# Antibody substitutions against endoribonuclease YbeY

Target, endoribonuclease YbeY: MVIIQNNIHDLSVNEDDLSCILQKVVKEWGKGESELLVRLVDEAEIQNLNKVYRYKDEPTNVLSFPTDLPIEIDEKILGDVVICIQIVLKESIEQHKSFNNHLMHMAVHGTLHLLGYDHIDTKDAQNMANLERKILAKIGINNPY

Starting antibody Fv, each chain numbered sequentially: VH: EVQLVESGGGLVQPGKSLKLSCEASGFTFSNSYMHWVRQAPGRGLESVAYINYDGSEKKYADAVKGRFTVSRDNAKNLLFLQMNILKSEDTAMYYCARGKLYLDYWGQGTMVTVSS VL: DIQMTQSPSSLPASLGDRVTINCQASQDIDYYLNWYQQKPGKAPKLLIYYAIKLVDGVPSRFSGSGSGRDSSFTISSLESEDIGSYYCQQGKDYLFTFGPGTKLEIK

Predicted complex (target, then binder):
């Protein structure tokens, strides 16, 4: 189950579409029916989260926070993906990308981090990028640039 | 359906006080960022006050600092503007509006007239 | 405080005209600029947010462009229902500030 938390009342995101797409991603590339919270936040909030939990006092487009719940309780709870819409918009304009496509890419990217994928080294980064392209293509998001 | 309904406007003499209310429905008010915006007759829009979701952060236009107080009652879905020491230049339509980044919903306003 | 200016202050136009309203901020506000329409006797209504994004249900003849300090608002083909006042507003810092408005009239 994917829950969208939009306390800033951002108008730019189709919450039902985002939830539906991420449910497909979690079901196909996760361990069955997993739970995910997606939080839509502003620059100030994501900068504070980045400062507190990543020790970087700067805004960023997406952060992923895995759950720390004990294994015996529920190993299907993935955690939180936190997305800053203003930065996603700014990046989409600067990079000449569709806003919708860039948003879905960032949401998939954050979700893959929660599923245990990583891009710290070159091999892991290539694998994650390839998986992201595969996932986006399967959900109807081709590179429209 | 989001609704914002202002009340409490009227005719008042200079130096007197008036309290405006805004009743919210159709959204989780306790998570919202709220504003009072006024418009003098024939003039443009002017922000008066801002309050965050729990009331811990408030800001005011210089013209009303020390005279106006914004507050909220999240249990009752109410936004307030206490207006003290009213002046003729405070005569305006007063709107309540919702938004953190932009004002996506506005009430229809309540008219405040400050006149001898 | 971030000061906003608008031009023109009054804009007489004919049906079908292309109409452009300009807005300037006293400092760089990135894409944190919004446009409101106020029809006579009504409350303002948000048309455009993030400088360029159209609110759902707003006709496609409306558009916004620009960033930083200079933005513009365009009606590609004026219709009679578009009569009213238009305001830009910076959304970077609280308190939000508005441009002085542009009154759009049929000539």
């Amino acid at each position: 189950m994917v829950i969208i938390q939009n306390n800033i009342h951002d108008l730019s995101v189709n919450e039902d579409d985002l939830s539906c797409i991420l449910q497909k991603v979690v079901k196909e590339w996760g361990k069955g029916e997993s739970e995910l919270l997606v939080r839509l936040v502003d620059e100030a909030e994501i900068q504070n989260l980045n400062k507190v939990y990543r020790y970087k006092d700067e805004p960023t487009n997406v952060l992923s926070f895995p759950t720390d719940l004990p294994i015996e309780i529920d190993e299907k709870i993935l955690g939180d993906v936190v997305i800053c819409i203003q930065i996603v918009l700014k990046e989409s304009i600067e990079q000449h990308k569709s806003f919708n496509n860039h948003l879905m890419h960032m949401a998939v990217h954050g979700t893959l981090h929660l599923l245990g994928y990583d891009h710290i080294d070159t091999k892991d980064a290539q694998n994650m990028a390839n998986l992201e392209r595969k996932i986006l293509a399967k959900i109807g998001i081709n590179n429209p640039y | 359906e989001v609704q914002l309904v202002e009340s409490g406007g009227g005719l008042v003499q200079p130096g007197k006080s008036l309290k405006l209310s805004c009743e919210a429905s159709g959204f989780t008010f306790s998570n919202s960022y709220m504003h009072w915006v006024r418009q003098a007759p024939g003039r443009g829009l002017e922000s008066v006050a801002y309050i965050n979701y729990d009331g811990s952060e408030k800001k005011y236009a210089d013209a009303v600092k020390g005279r106006f107080t914004v507050s909220r009652d999240n249990a009752k879905n109410l936004l307030f503007l206490q207006m003290n020491i009213l002046k003729s230049e405070d005569t305006a339509m007063y709107y309540c509006a919702r938004g953190k980044l932009y004002l996506d919903y506005w009430g229809q306003g309540t008219m405040v007239t400050v006149s001898s | 405080d971030i000061q906003m200016t608008q031009s023109p202050s009054s804009l007489p136009a004919s049906l079908g005209d292309r109409v452009t309203i300009n807005c300037q901020a006293s400092q760089d506000i990135d894409y944190y600029l919004n446009w409101y329409q106020q029809k006579p006797g009504k409350a303002p209504k948000l048309l455009i947010y993030y400088a360029i994004k159209l609110v759902d249900g707003v006709p496609s003849r409306f558009s916004g462009s620009g960033s930083g300090r200079d933005s513009s608002f365009t009606i590609s083909s004026l219709e009679s229902e578009d009569i009213g006042s238009y305001y830009c507003q910076q959304g970077k810092d609280y308190l939000f500030t508005f441009g002085p408005g542009t009154k759009l009239e049929i000539k």

All structures here are computed, so every effect on binding is a prediction, not a measurement.

## H:D104M

In the starting antibody, our working design, H:Asp104 of CDR-H3 grazes the target's His9 and Leu11. (H: and L: mark the heavy and light chains; target residues have no prefix.) What does methionine do here?

Result: The mutant is a much poorer predicted binder, with no reliable pose. Such faint contacts hardly explain this; the aspartate may help shape its loop.

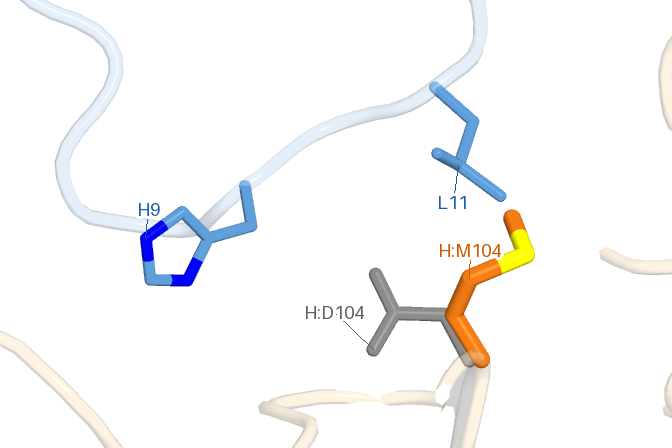
H:D104M overlaid on the earlier pose near His9 and Leu11, with the old side chain gray, the new one orange and target residues blue. In every panel, a dashed line is a polar contact in that particular model; the discussion ignores those that don't recur across predictions.

## H:Y102N

H:Tyr102, in CDR-H3, lies against Leu11 and hydrogen-bonds to its backbone. How does asparagine compare?

Result: The substitution is predicted to impair binding severely, and the complex cannot be modelled with confidence. Asparagine can form hydrogen bonds but probably lacks the reach and surface to cover the leucine.

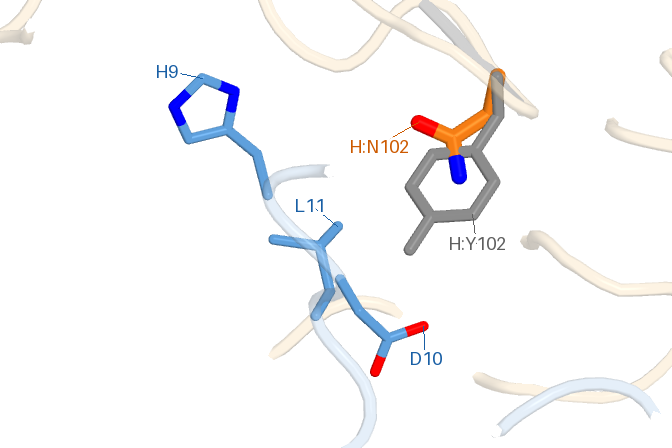
H:Y102N overlaid on the earlier pose beside His9, Asp10 and Leu11.

## H:L101N and L:D30E

H:Leu101 in CDR-H3 rests against Gln86, while L:Asp30 in CDR-L1 forms a salt bridge with Lys90. What follows from making the first polar and the second longer?

Result: This is a far poorer predicted binder, lacking a dependable pose. Lost nonpolar packing or a displaced carboxylate could be responsible; the mutant cannot separate them.

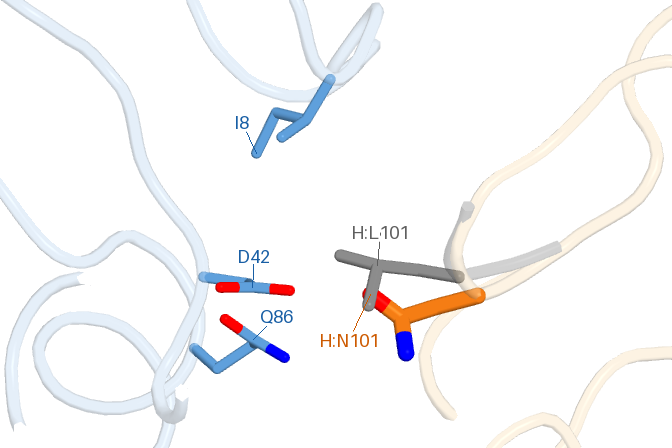
H:L101N overlaid on the earlier pose near Ile8, Asp42 and Gln86.

## H:K100I

H:Lys100 of CDR-H3 contacts Ile8 and Asp42, forming a salt bridge with the latter. What is the effect of isoleucine?

Result: It is predicted to impair binding greatly, leaving the placement uncertain. Isoleucine might suit Ile8, but it offers Asp42 no opposite charge, which is the likely cost.

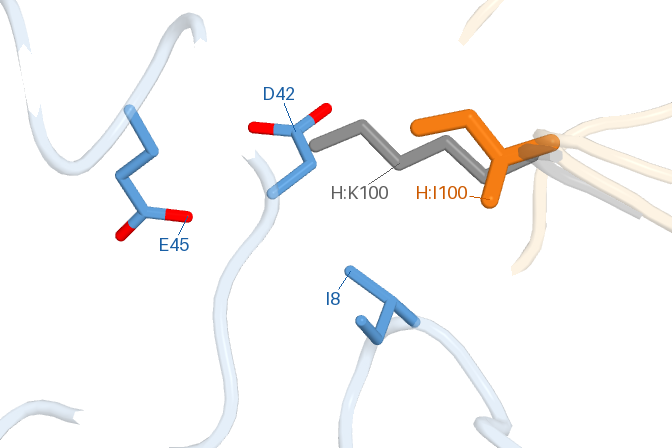
H:K100I overlaid on the earlier pose with Ile8, Asp42 and Glu45.

## H:S32K

H:Ser32, in CDR-H1, just brushes His9. How does a long, positive lysine fare there?

Result: A much poorer predicted binder emerges, with no trustworthy pose. The space beside His9 may favor a small side chain.

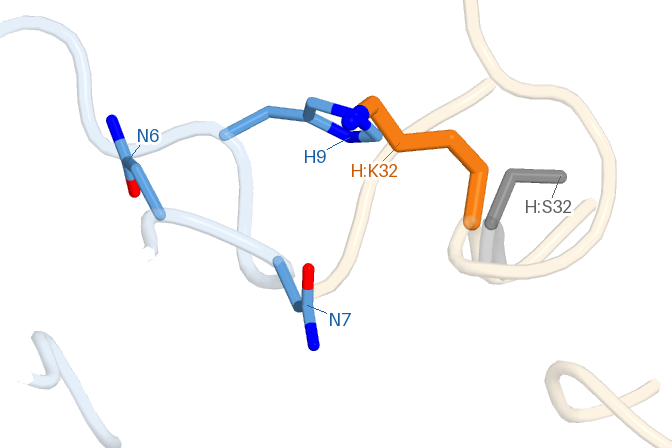
H:S32K overlaid on the earlier pose near Asn6, Asn7 and His9.

## H:D104G and L:Y32D

H:Asp104 skims His9 and Leu11, and L:Tyr32 in CDR-L1 hydrogen-bonds to Glu43 while leaning on Gln86. What happens with glycine and aspartate in their respective places?

Result: The pair is predicted to impair binding, and no pose is convincing. Glycine may loosen CDR-H3, and the new aspartate may repel Glu43; either could account for it.

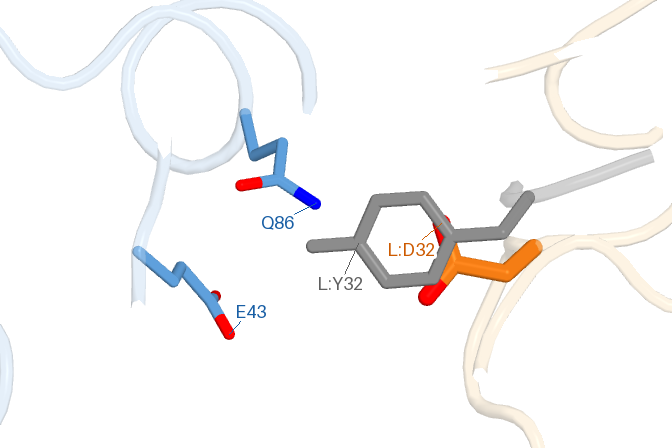
L:Y32D with the target's Glu43 and Gln86.

## L:Y31M and L:Y32N

In CDR-L1, L:Tyr31 sits against Ile93, and L:Tyr32 meets Glu43 and Gln86. How do methionine and asparagine, respectively, compare with these rings?

Result: The mutant is a better predicted binder and becomes the working design. L:Met31 keeps the Ile93 contact, L:Asn32 hydrogen-bonds to Gln86 instead of Glu43, and H:Leu101 now also reaches Asp42. A compact, neutral amide plausibly suits the glutamine without repelling the nearby glutamate, though neither substitution can be credited alone.

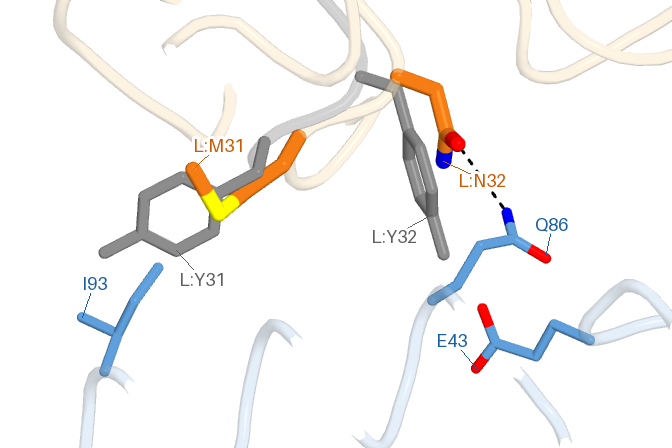
L:Y31M and L:Y32N with Glu43, Gln86 and Ile93.

## H:Y53S

H:Tyr53 in CDR-H2 has no persistent contact with the target. What comes of shrinking it to serine?

Result: H:Y53S is predicted to impair binding sharply, and the antibody finds no clear position. Target contacts do not explain this; the ring may support neighboring loops.

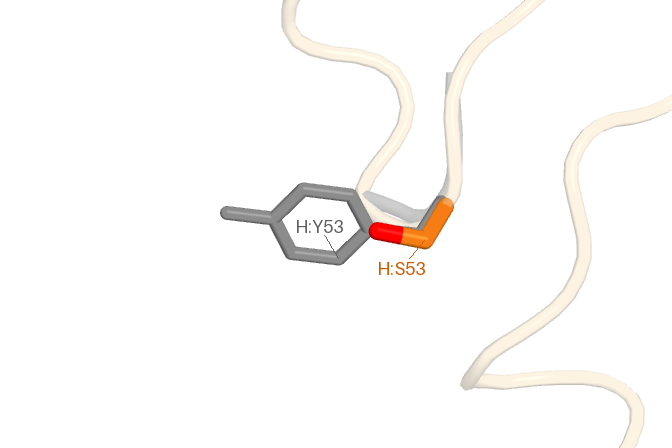
H:Y53S overlaid on the earlier pose, with no target residue close enough to draw.

## L:Y49F

The framework residue L:Tyr49 lies along Leu11 and Ser12 and hydrogen-bonds to the Leu11 backbone. What does removing its hydroxyl do?

Result: Removal is predicted to improve binding, so L:Phe49 joins the working design. The ring still covers both residues without the hydrogen bond. Packing seems to matter most here, perhaps because a buried hydroxyl only roughly repays the cost of shedding water.

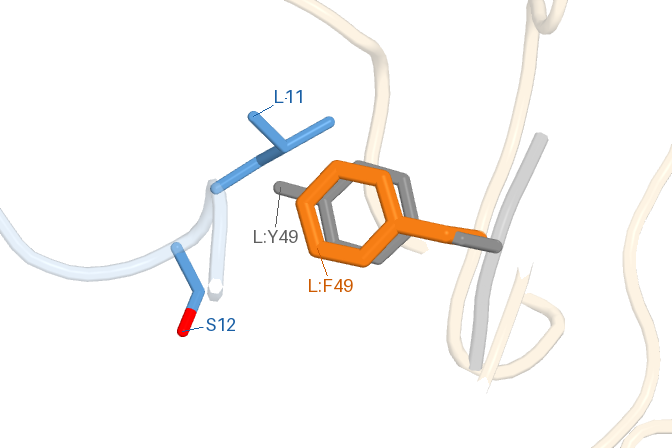
L:Y49F beside Leu11 and Ser12.

## L:Y94S

L:Tyr94 in CDR-L3 makes no lasting contact with the target. How does serine perform in its place?

Result: This mutant is a better predicted binder and takes over as the working design. L:Ser94 also stays clear of the target, but H:Ser32 gains a hydrogen bond to His9. The benefit is presumably indirect, perhaps a small shift in how the loops settle.

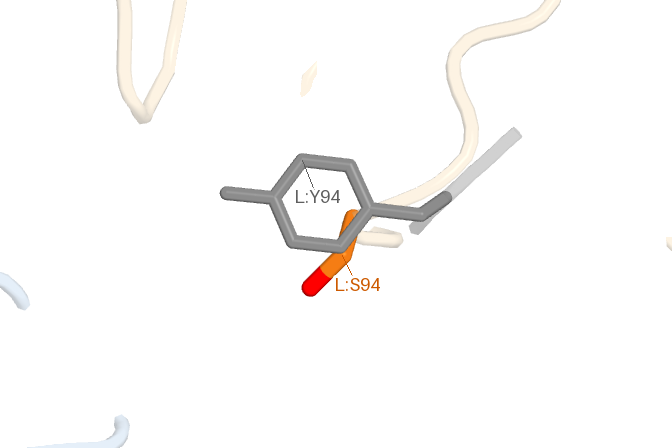
L:Y94S, with no target residue near enough to show.

## H:D104M in the current working design

H:Asp104 now rests against Leu11. What does methionine do in this setting?

Result: Again it is predicted to impair binding heavily, with no credible pose. A nonpolar side chain might seem suited to leucine, so the repeated loss suggests a structural role for the aspartate.

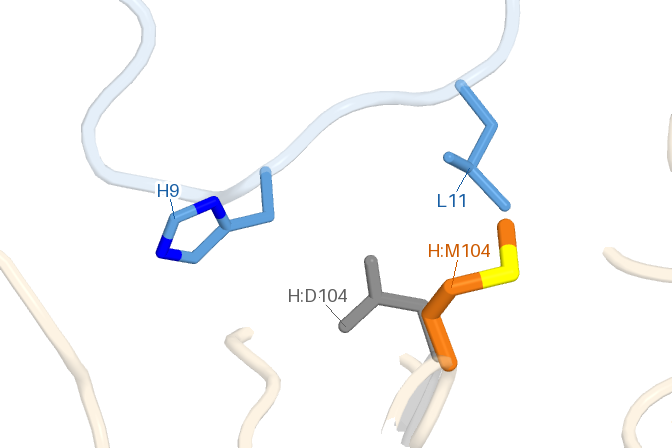
H:D104M overlaid on the earlier pose next to His9 and Leu11.

## L:M31Y and L:F49Y

L:Met31 now only skims Leu89 and Ile93, while L:Phe49 covers Leu11 and Ser12. What happens when both return to tyrosine?

Result: Predicted binding is essentially unchanged, and the working design stays. L:Tyr31 contacts Leu89, Lys90 and Ile93; L:Tyr49 keeps the ring packing and hydrogen-bonds to the Leu11 and Ser12 backbone; and L:Ile52 meets Ile93. The substitutions may offset each other, or both positions may be tolerant in this background. Extra contacts need not mean a better predicted binder.

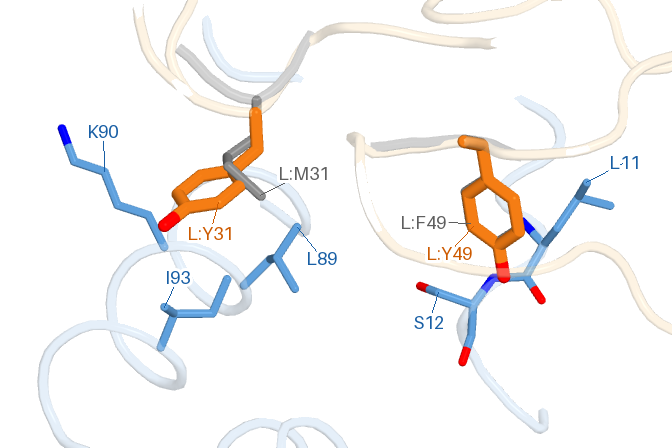
L:M31Y and L:F49Y with Leu11, Ser12, Leu89, Lys90 and Ile93.

## H:R98Q

H:Arg98, at the base of CDR-H3, lies against His9. How does neutral glutamine compare?

Result: The mutant is a far poorer predicted binder whose pose is unresolved. Arginine's flat guanidinium group can stack on histidine and may also brace the loop; the shorter glutamine probably does both less well.

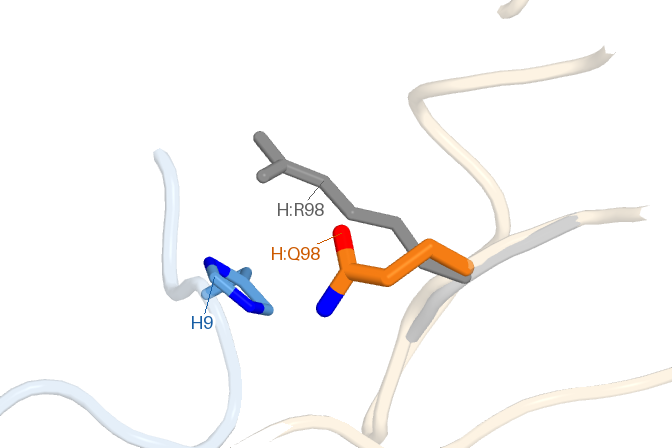
H:R98Q overlaid on the earlier pose beside His9.

## H:S32E and H:Y33S

In CDR-H1, H:Ser32 hydrogen-bonds to His9, and H:Tyr33 lightly touches Asn7, Ile8 and Glu45. What do glutamate and serine, respectively, bring?

Result: Together they are predicted to impair binding greatly. H:Glu32 both hydrogen-bonds to and presses against His9, and H:Arg98 and H:Asp104 gain hydrogen bonds to it too. However, H:Ser33 has no steady target contact, H:Asn31 leaves Asn7, and H:Lys100 loses its packing against Asp42. The gains around His9 apparently fail to repay these losses, though the blame cannot be divided between the substitutions.

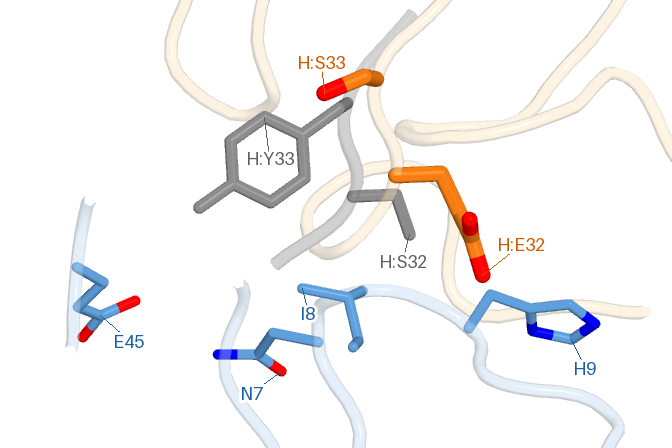
H:S32E and H:Y33S with Asn7, Ile8, His9 and Glu45.

## H:S32I and L:K53S

H:Ser32 hydrogen-bonds to His9, and L:Lys53 in CDR-L2 lies against Ser12 and Phe99. What is the effect of enlarging the first to isoleucine and shortening the second to serine?

Result: The outcome is a much poorer predicted binder with no secure placement. Isoleucine's side chain cannot hydrogen-bond to His9, and serine probably falls short of Phe99. Either or both may matter.

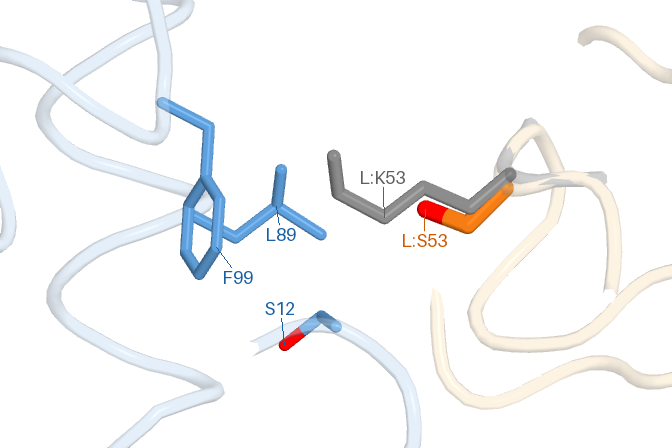
L:K53S overlaid on the earlier pose near Ser12, Leu89 and Phe99.

## H:Y102H and H:D104N

H:Tyr102 and H:Asp104 both contact Leu11, the tyrosine also hydrogen-bonding to its backbone. How do the related residues histidine and asparagine fare?

Result: Even these modest substitutions are predicted to impair binding severely, yielding no reliable complex. Histidine may be too short for the backbone bond, and asparagine removes a charge that may stabilize the loop. Their separate effects are unknown.

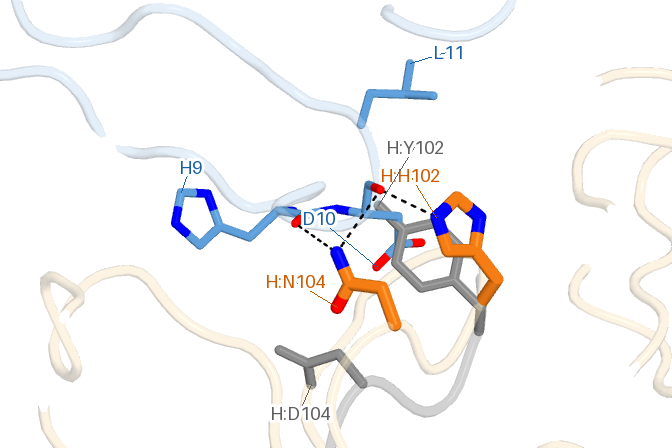
H:Y102H and H:D104N with His9, Asp10 and Leu11.

## What YbeY wants from a binder

The best design carries L:Y31M, L:Y32N, L:Y49F and L:Y94S. It is a far better predicted binder than the start, although its modelled interface is only moderately certain.

Final sequence: VH: EVQLVESGGGLVQPGKSLKLSCEASGFTFSNSYMHWVRQAPGRGLESVAYINYDGSEKKYADAVKGRFTVSRDNAKNLLFLQMNILKSEDTAMYYCARGKLYLDYWGQGTMVTVSS VL: DIQMTQSPSSLPASLGDRVTINCQASQDIDMNLNWYQQKPGKAPKLLIFYAIKLVDGVPSRFSGSGSGRDSSFTISSLESEDIGSYYCQQGKDSLFTFGPGTKLEIK

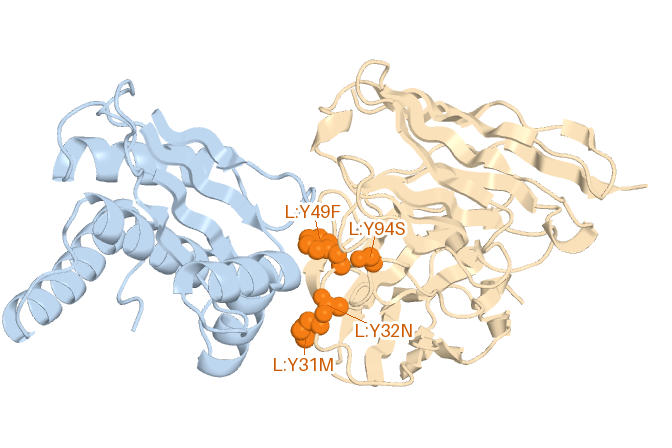
The whole final complex, with the target pale blue, the binder pale orange and side chains that differ from the start as orange spheres.

The predictions favor preserving the heavy chain's hold on the loop from Asn7 to Leu11 and on Asp42. That means a positive H:Lys100 opposite Asp42, a long H:Arg98 against His9, a small, polar H:Ser32 hydrogen-bonding to His9, and H:Tyr102 and H:Asp104 at Leu11. Nonpolar H:Leu101 against Asp42 and Gln86 also looks worth keeping, though it was never changed alone.

On the light chain, they favor an aromatic ring at L:49 over Leu11 and Ser12, with the hydroxyl dispensable, and a small serine at L:94. A neutral amide at L:32 appears to suit Gln86, while L:31 accepts methionine or tyrosine. L:Tyr50, never varied, hydrogen-bonds to Asp10 and covers Ile85, Gln86 and Leu89, and the long L:Lys53 reaches Ser12 and Phe99.

The predictions argue against enlarging H:Ser32, replacing H:Asp104 or removing the Asp42 salt bridge. Negative charge near Glu43 also deserves caution: L:Asp30 ends up close to that glutamate, without its original bridge to Lys90. Finally, avoid assuming that a residue out of contact with the target is expendable, since trimming H:Tyr53 is predicted to impair binding sharply.